Mutations in a minibinder against an HPt domain-containing protein

The target is an HPt domain-containing protein from Steroidobacteraceae.

Target sequence: MASGPDELRAKMVQIAGRYIERVTREVVQLKTLVDNAASGNLDVVREIETLTHRMHGSGAMLQFHEISGCAGEMERLAASFVASGTVDQPRMVEALANLQTAIDKAVAARSAG

Starting binder sequence: SDMELAKEISNLYEEIAGAWIGKTVEEMKAEGRGHPPSEGYKKMRDYHIAKISKLIDKLEKAGSKDPNIQLGLKSLRVLKEWLES

Co-folded model of the target and the binder:
Amino acid sequence: MASGPDELRAKMVQIAGRYIERVTREVVQLKTLVDNAASGNLDVVREIETLTHRMHGSGAMLQFHEISGCAGEMERLAASFVASGTVDQPRMVEALANLQTAIDKAVAARSAG
Amino acid sequence: SDMELAKEISNLYEEIAGAWIGKTVEEMKAEGRGHPPSEGYKKMRDYHIAKISKLIDKLEKAGSKDPNIQLGLKSLRVLKEWLES
């Protein structure tokens, strides 16, 4: 009965919901990584790059452009820190706050309906 | 038909979500799909680029005016561009 184009839209909404739940959990993980990056440990920064790369691509696909943009900025910063060997952790903290704000806005928009 | 096209988009979307969206960093690393790119990541990227391209071509030829199919087509184009970057 409920198949075809209406079912496609419902599926896309479902997948968007799974994405939001995941990035909400991942930003908690990301906070820990950013805190640990204060040590200058480049392996921690590579973990940040990997996680934000995924959030960036998935967000773009699902048209969460603000989340995608903020995650992409963090990814770019992480890549630059790996390349230079110097970690600017305060810049990463600022980028994380922007990402958290973008996620909070998306959550609020989905709850409003 | 729009029903058939919608099912194809939905199936590919679910496959891609499982491959690229629904997995944690740890799961992707276990499959060799971490960043920076592994050979496994590149292989799966190329595989999905090909599948997406084929479905985009089919959708463009079909010319459906259904808004949900058009949304799916737009989303597939965005994903393809991202995977190709």
């Amino acid at each position: 009965m409920a198949s075809g184009p209406d079912e496609l839209r419902a599926k896309m909404v479902q997948i968007a919901g799974r994405y939001i739940e995941r990035v909400t959990r991942e930003v908690v993980q990301l906070k820990t990584l950013v805190d640990n990056a204060a040590s200058g440990n480049l392996d921690v920064v590579r973990e940040i790059e990997t996680l934000t790369h995924r959030m960036h691509g998935s967000g773009a696909m699902l048209q969460f452009h603000e989340i995608s943009g903020c995650a992409g900025e963090m990814e770019r910063l992480a890549a630059s820190f790996v390349a230079s060997g110097t970690v600017d952790q305060p810049r990463m903290v600022e980028a994380l706050a922007n990402l958290q704000t973008a996620i909070d806005k998306a959550v609020a928009a989905r709850s409003a309906g | 038909s729009d029903m058939e096209l919608a099912k194809e988009i939905s199936n590919l979307y679910e496959e891609i979500a499982g491959a690229w969206i629904g997995k944690t960093v740890e799961e992707m690393k276990a499959e060799g799909r971490g960043h920076p790119p592994s050979e496994g990541y590149k292989k799966m990227r190329d595989y999905h680029i090909a599948k997406i391209s084929k479905l985009i071509d089919k959708l463009e030829k079909a010319g459906s005016k259904d808004p949900n199919i058009q949304l799916g087509l737009k989303s597939l184009r965005v994903l393809k561009e991202w995977l190709e970057s």

All structures and binding effects described here are computed, not measured.

1. In the starting binder, A17 rests against target I15, the K23 backbone hydrogen-bonds to target R54, and S75 grazes target M12, M61 and Q63. What is A17L + K23A + S75L expected to do to binding? Prediction: It weakens binding. The variant cannot be placed reliably on the target, so contacts offer no explanation and no single mutation can be blamed. The starting binder remains the working design.

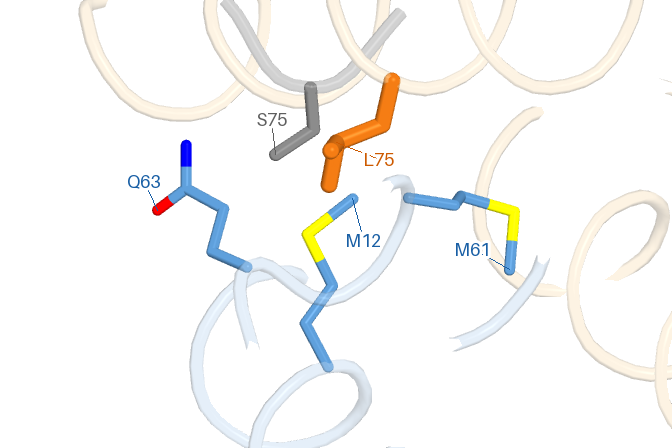
S75L with target M12, M61 and Q63, showing the old side chain in gray, the new one in orange and target residues in blue. These views use one predicted model apiece and draw its polar contacts as dashes; the text follows the consensus of the predictions, so the two can differ.

2. Binder W20 lightly contacts target R54 and S58, and G22, in the following loop, brushes target R22 and R54. Does W20Y + G22D affect modelled binding? Prediction: It seems to, and binding improves greatly. The Y20 backbone hydrogen-bonds to target R22 and R54, and D22 forms a salt bridge with target R18, although binder K29 loses its bridge to target E47. An acid plausibly suits this arginine-rich patch, but the two mutations cannot be credited separately. Both enter the working design.

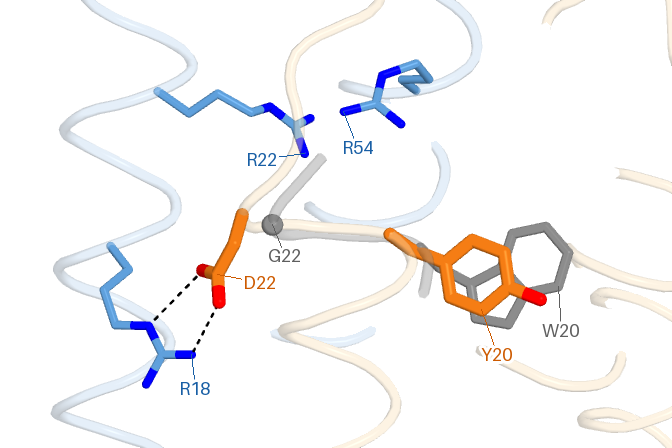
W20Y + G22D with target R18, R22 and R54.

3. M28, in the binder's second helix, only just reaches target R54. True or false: M28L would cost the binder some predicted binding? Prediction: True, some binding is lost. L28 packs against target R54 and binder H35 gains contacts, while the binder's Y20 backbone loses its hydrogen bond to target R22. Branched leucine may shift a region that flexible methionine accommodates. M28 stays.

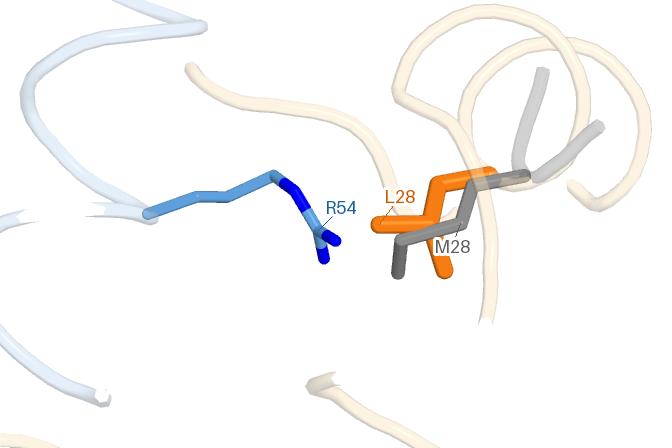
M28L beside target R54.

4. Binder V25, also in the second helix, sits against target T50 and L51. In the computational model, does V25D tighten or loosen the complex? Prediction: It loosens the complex. D25 makes only glancing contact with target T50 and R54, and binder Y20 loses its backbone hydrogen bond to target R54. A charged group is probably a poor substitute for nonpolar packing against target L51. The working design keeps V25.

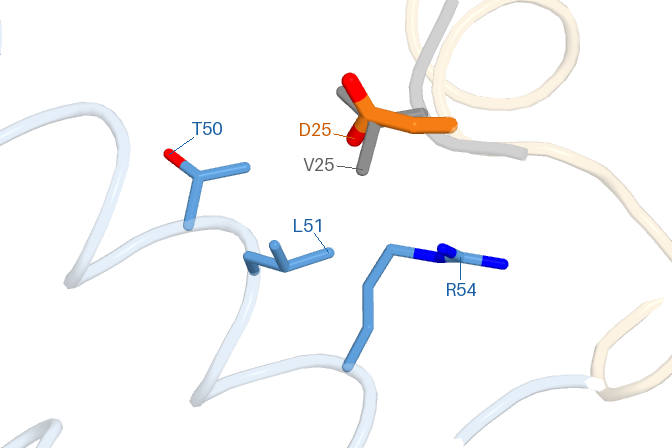
V25D with target T50, L51 and R54.

5. Binder D22 pairs with target R18. In the binder's fourth helix, L79 touches target M61, while W82 lies against target H53 and G57 and hydrogen-bonds to the histidine's backbone. Is any binding benefit expected from D22F + L79F + W82D? Prediction: No benefit, no harm. F22 trades the salt bridge for packing against target I15, R18 and Y19, F79 still meets target M61, and D82 makes little contact. New aromatic packing may offset the losses, though the individual effects are unknown. None is carried forward.

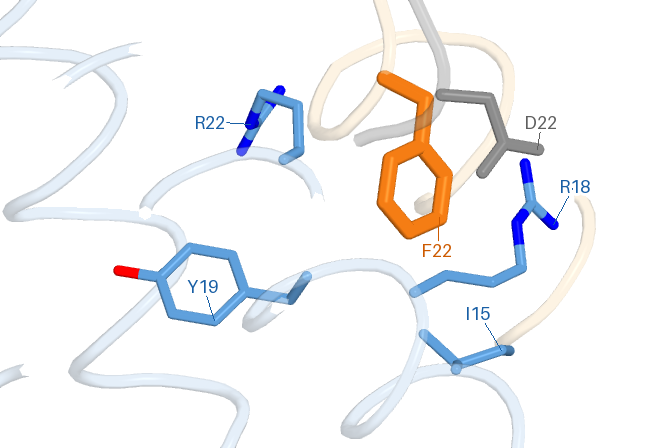
D22F with target I15, R18, Y19 and R22.

6. In the binder's first helix, M3 grazes target G4 and Y13 rests on target M12; in its second, V25 meets target T50 and L51. What verdict describes the computed binding consequence of M3D + Y13L + V25L? Prediction: Improvement. D3 hydrogen-bonds to the backbone of target G4, and both leucines keep their predecessors' partners. Binder I69 and K74 also gain contact with target P5 and Q63, respectively. The leucines may fit their largely nonpolar sites better, but this trial isolates no mutation. All three join the working design.

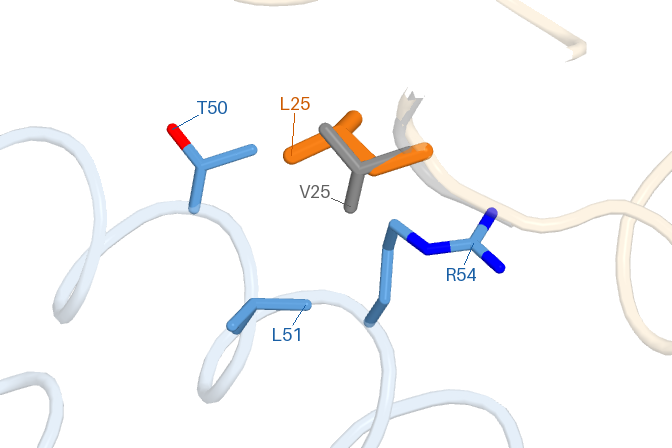
V25L with target T50, L51 and R54.

7. Binder L71, in the fourth helix, lies against target M12 and Q63. What does L71E do to modelled binding? Prediction: Nothing notable; binding holds steady. E71 still touches target M12 and hydrogen-bonds to target Q63, which loses its contact with binder K74. Glutamate's carbon stem may preserve enough packing while its tip finds a polar partner. L71 stays.

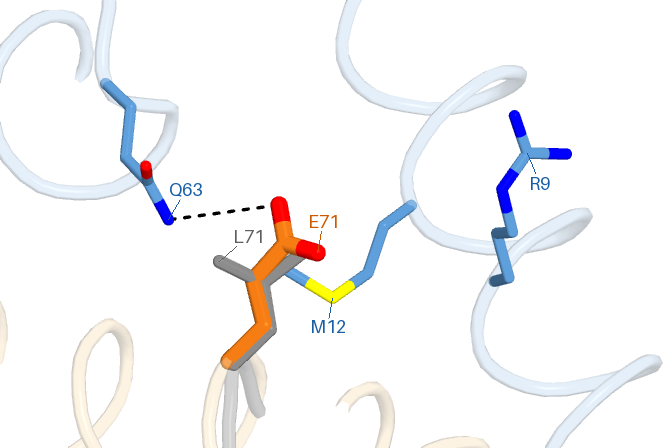
L71E with target R9, M12 and Q63.

8. Binder D3 hydrogen-bonds to the backbone of target G4. Does the reversal D3M affect computed binding? Prediction: It doesn't appear to. M3 merely brushes target G4 and P5, and binder I69 and K74 lose their packing. This suggests that the gain in trial 6 comes mainly from Y13L, V25L or both. The working design retains D3.

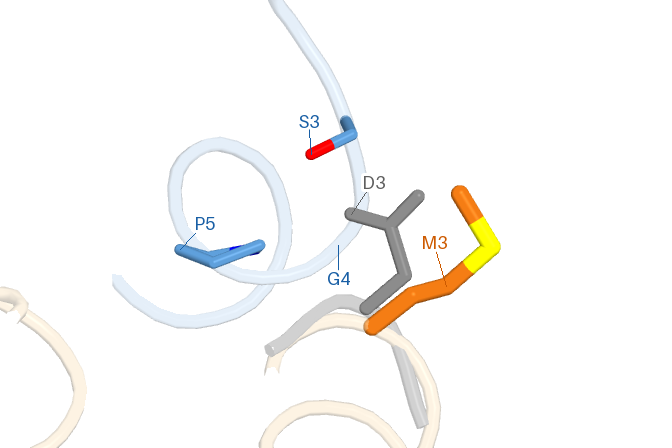
D3M with target S3, G4 and P5.

9. Binder D3 and S75 hydrogen-bond to the backbones of target G4 and M61, respectively, and binder loop residue T24 skims target R54. True or false: D3N + T24R + S75E would cost some binding in the model? Prediction: True, binding weakens. N3 keeps its bond, E75 bonds to target Q63 instead, and R24 brings a positive charge close to target R54. Binder Y20 loses its backbone bonds to target R22 and R54. Repulsion between arginines is a plausible cause, though not an isolated one. None is kept.

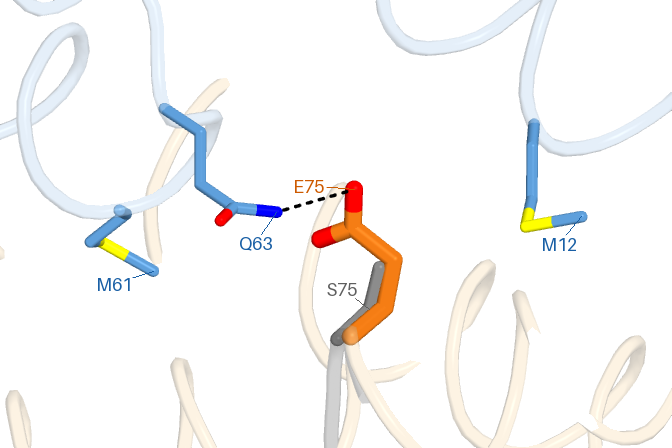
S75E with target M12, M61 and Q63, the old binder superimposed on the new pose.

10. Binder S10, in the first helix, has slight contact with target E7, L8 and K11. Does S10L tighten or loosen the modelled complex? Prediction: Neither; binding is about the same. L10 packs against those same residues, but covering a partly charged patch with a nonpolar group probably earns little. S10 stays.

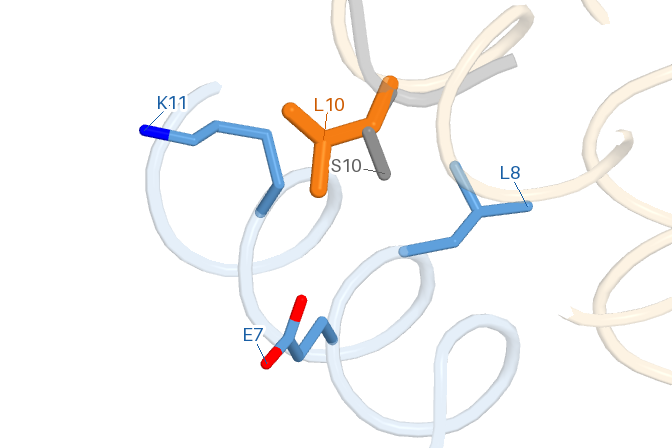
S10L with target E7, L8 and K11.

11. Binder R33, in the loop after the second helix, has no consistent partner on the target. Is there any computed binding benefit from R33T? Prediction: Yes, a predicted benefit. T33 hydrogen-bonds to target R54 through both backbone and side chain. That arginine now bonds to the binder backbone at A19 instead of Y20 and K23, while Y20 packs against it and makes a backbone hydrogen bond with target S58. Replacing a positive charge with a small hydroxyl-bearing residue likely lets target R54 settle against the loop. R33T enters the working design.

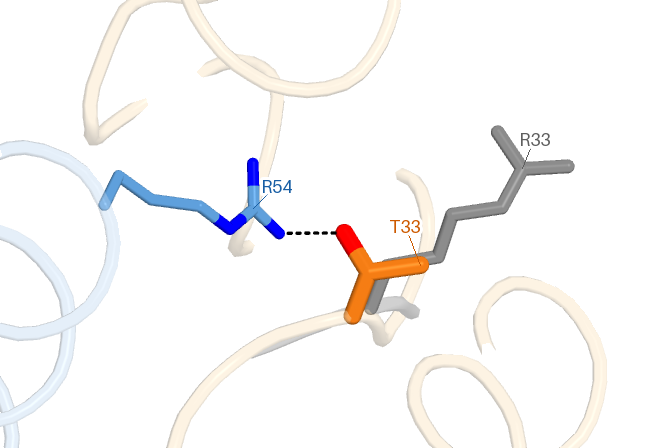
R33T with target R54, the old binder superimposed on the new pose.

12. Binder G72, in the fourth helix, scarcely reaches target M12. What is the expected binding consequence of G72L? Prediction: Decline. The drop is large. L72 presses against target L8, which loses contact with binder A6, and binder T33 loses its bonds to target R54. The added bulk probably crowds a close-fitting site and shifts the binder. G72 stays.

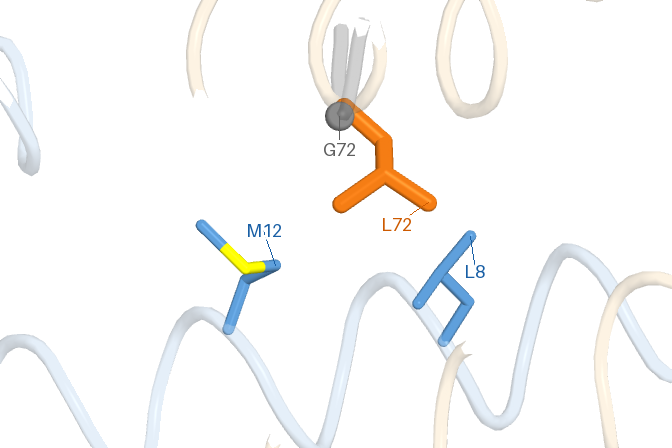
G72L with target L8 and M12.

13. Binder A6, in the first helix, sits against target G4, P5 and L8. What does A6L do to computed binding? Prediction: It weakens binding greatly. L6 touches the same residues, but binder D3, I16 and A19 lose interactions with target G4, M61 and R54, respectively. Despite some new contacts elsewhere, the larger side chain seems to push the helix out of its preferred position. The working design keeps A6.

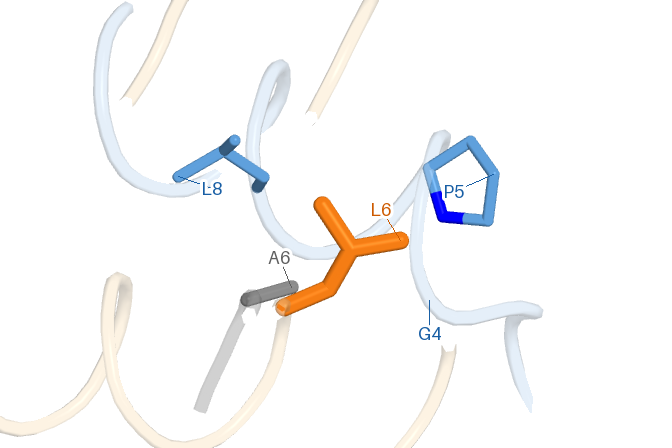
A6L with target G4, P5 and L8.

14. Binder I69, in the fourth helix, rests on target P5. Does I69M affect binding in the model? Prediction: It doesn't appear to. M69 meets the same proline, as binder D2 now does too. Either nonpolar side chain seems adequate here, and I69 stays.

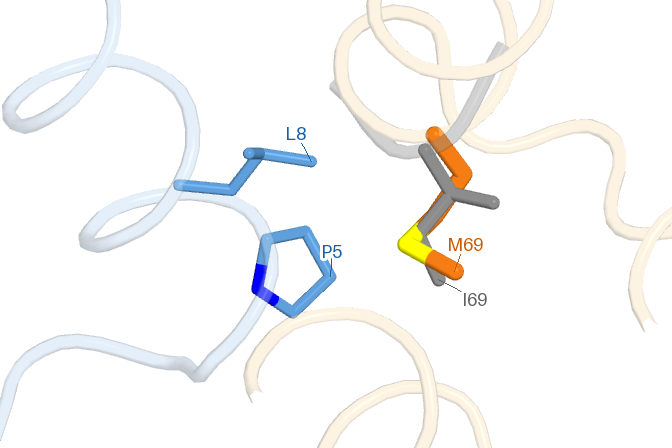
I69M with target P5 and L8.

15. Binder E14 forms salt bridges with target K11 and R18. Binder Y20 lies against target R54 and has a backbone bond with target S58, while binder N68 touches target P5 and R9 and hydrogen-bonds to the proline's backbone. True or false: E14V + Y20F + N68I would cost some predicted binding? Prediction: True, and the loss is large. V14 only packs against target K11, F20 hardly reaches target R54, and I68 contacts target P5, L8 and R9 without the hydrogen bond. Binder A19 and T33 also lose backbone bonds to target R54. Nonpolar contact apparently cannot replace these polar interactions, though each mutation's share is unknown. None is kept.

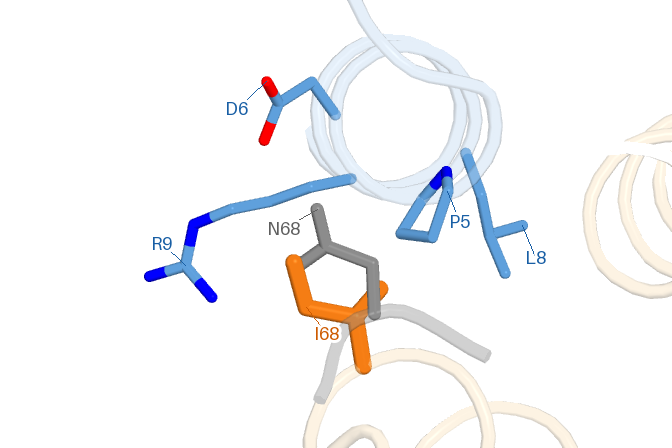
N68I with target P5, D6, L8 and R9.

16. Binder D3 bonds to the backbone of target G4, and binder L25 nestles among target Q29, E47, T50 and L51. In the computational model, does D3Q + L25N tighten or loosen the complex? Prediction: It loosens the complex. Q3 only grazes target G4 and P5, while N25 gives up the packing and hydrogen-bonds to target R54, whose other contacts rearrange. Since position 3 tolerates losing its bond in trial 8, removing the leucine is the likelier cause. The working design is unchanged.

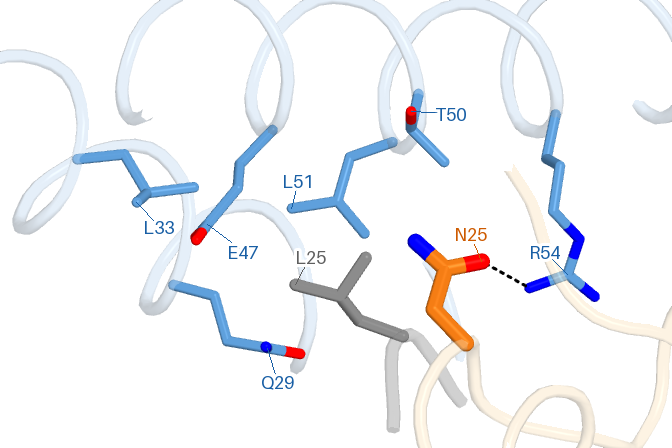
L25N with target Q29, L33, E47, T50, L51 and R54.

17. Binder D22 has a salt bridge with target R18 and a backbone hydrogen bond to target R22. Is any binding benefit expected from D22V? Prediction: None; it is a major liability. V22 touches target R18 but keeps neither interaction, and binder A19 and Y20 lose their respective bond and packing with target R54. Valine may be too small to compensate through broad packing, as phenylalanine perhaps does in trial 5. D22 stays.

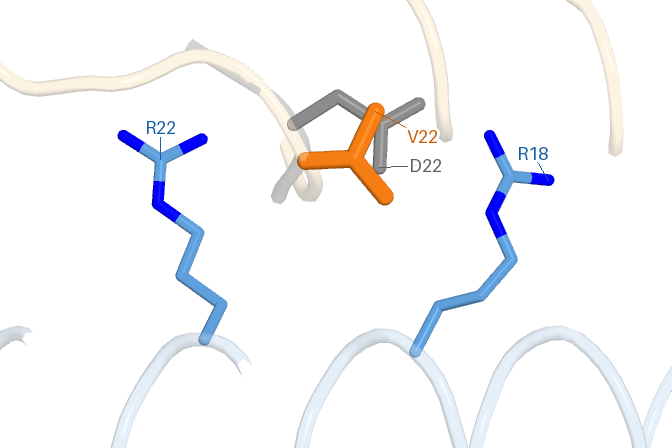
D22V with target R18 and R22.

The best design overall carries M3D + Y13L + W20Y + G22D + V25L + R33T. It is predicted to bind far better than the starting binder, and its interface is modelled with confidence.

Final binder sequence: SDDELAKEISNLLEEIAGAYIDKTLEEMKAEGTGHPPSEGYKKMRDYHIAKISKLIDKLEKAGSKDPNIQLGLKSLRVLKEWLES

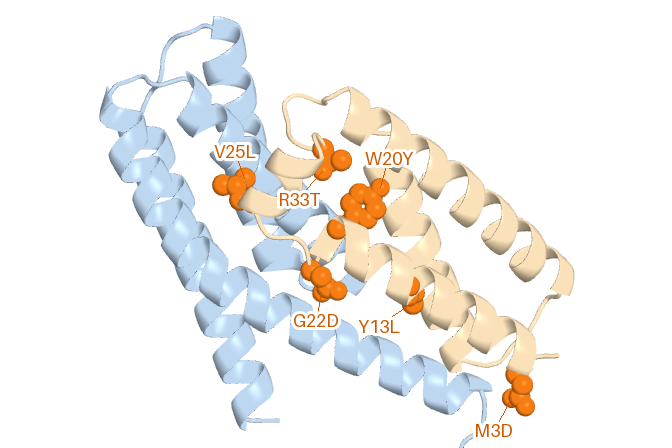
The whole final complex, with the target in pale blue, the binder in pale orange and side chains that differ from the start as orange spheres.

The predictions favor a binder that complements the target's positive charges. Acids at binder positions 14 and 22 pair with target R18, and E14 also reaches target K11. Target R54 is held by the binder's A19 backbone, Y20 and a small polar residue at position 33. Valine at binder position 22 and arginine at 33 are disfavored, as is possibly arginine at 24. So is stripping the polar groups from binder E14, Y20 and N68 together.

For packing, the predictions favor a nonpolar side chain such as leucine at binder position 25, against target T50 and L51, over a charged or probably a polar one. They prefer methionine to leucine at binder position 28. In the final model, binder L13 and L71 cover target M12, and binder I16, V78 and L79 surround target M61, though the trials do not establish how much each contributes.

Near target L8, the predictions favor keeping the binder's side chains small, with alanine at position 6 and glycine at 72. Binder positions 3, 10, 69 and 71 each tolerate a substitution without predicted gain, whereas leucine's bulk at 6 or 72 is best avoided.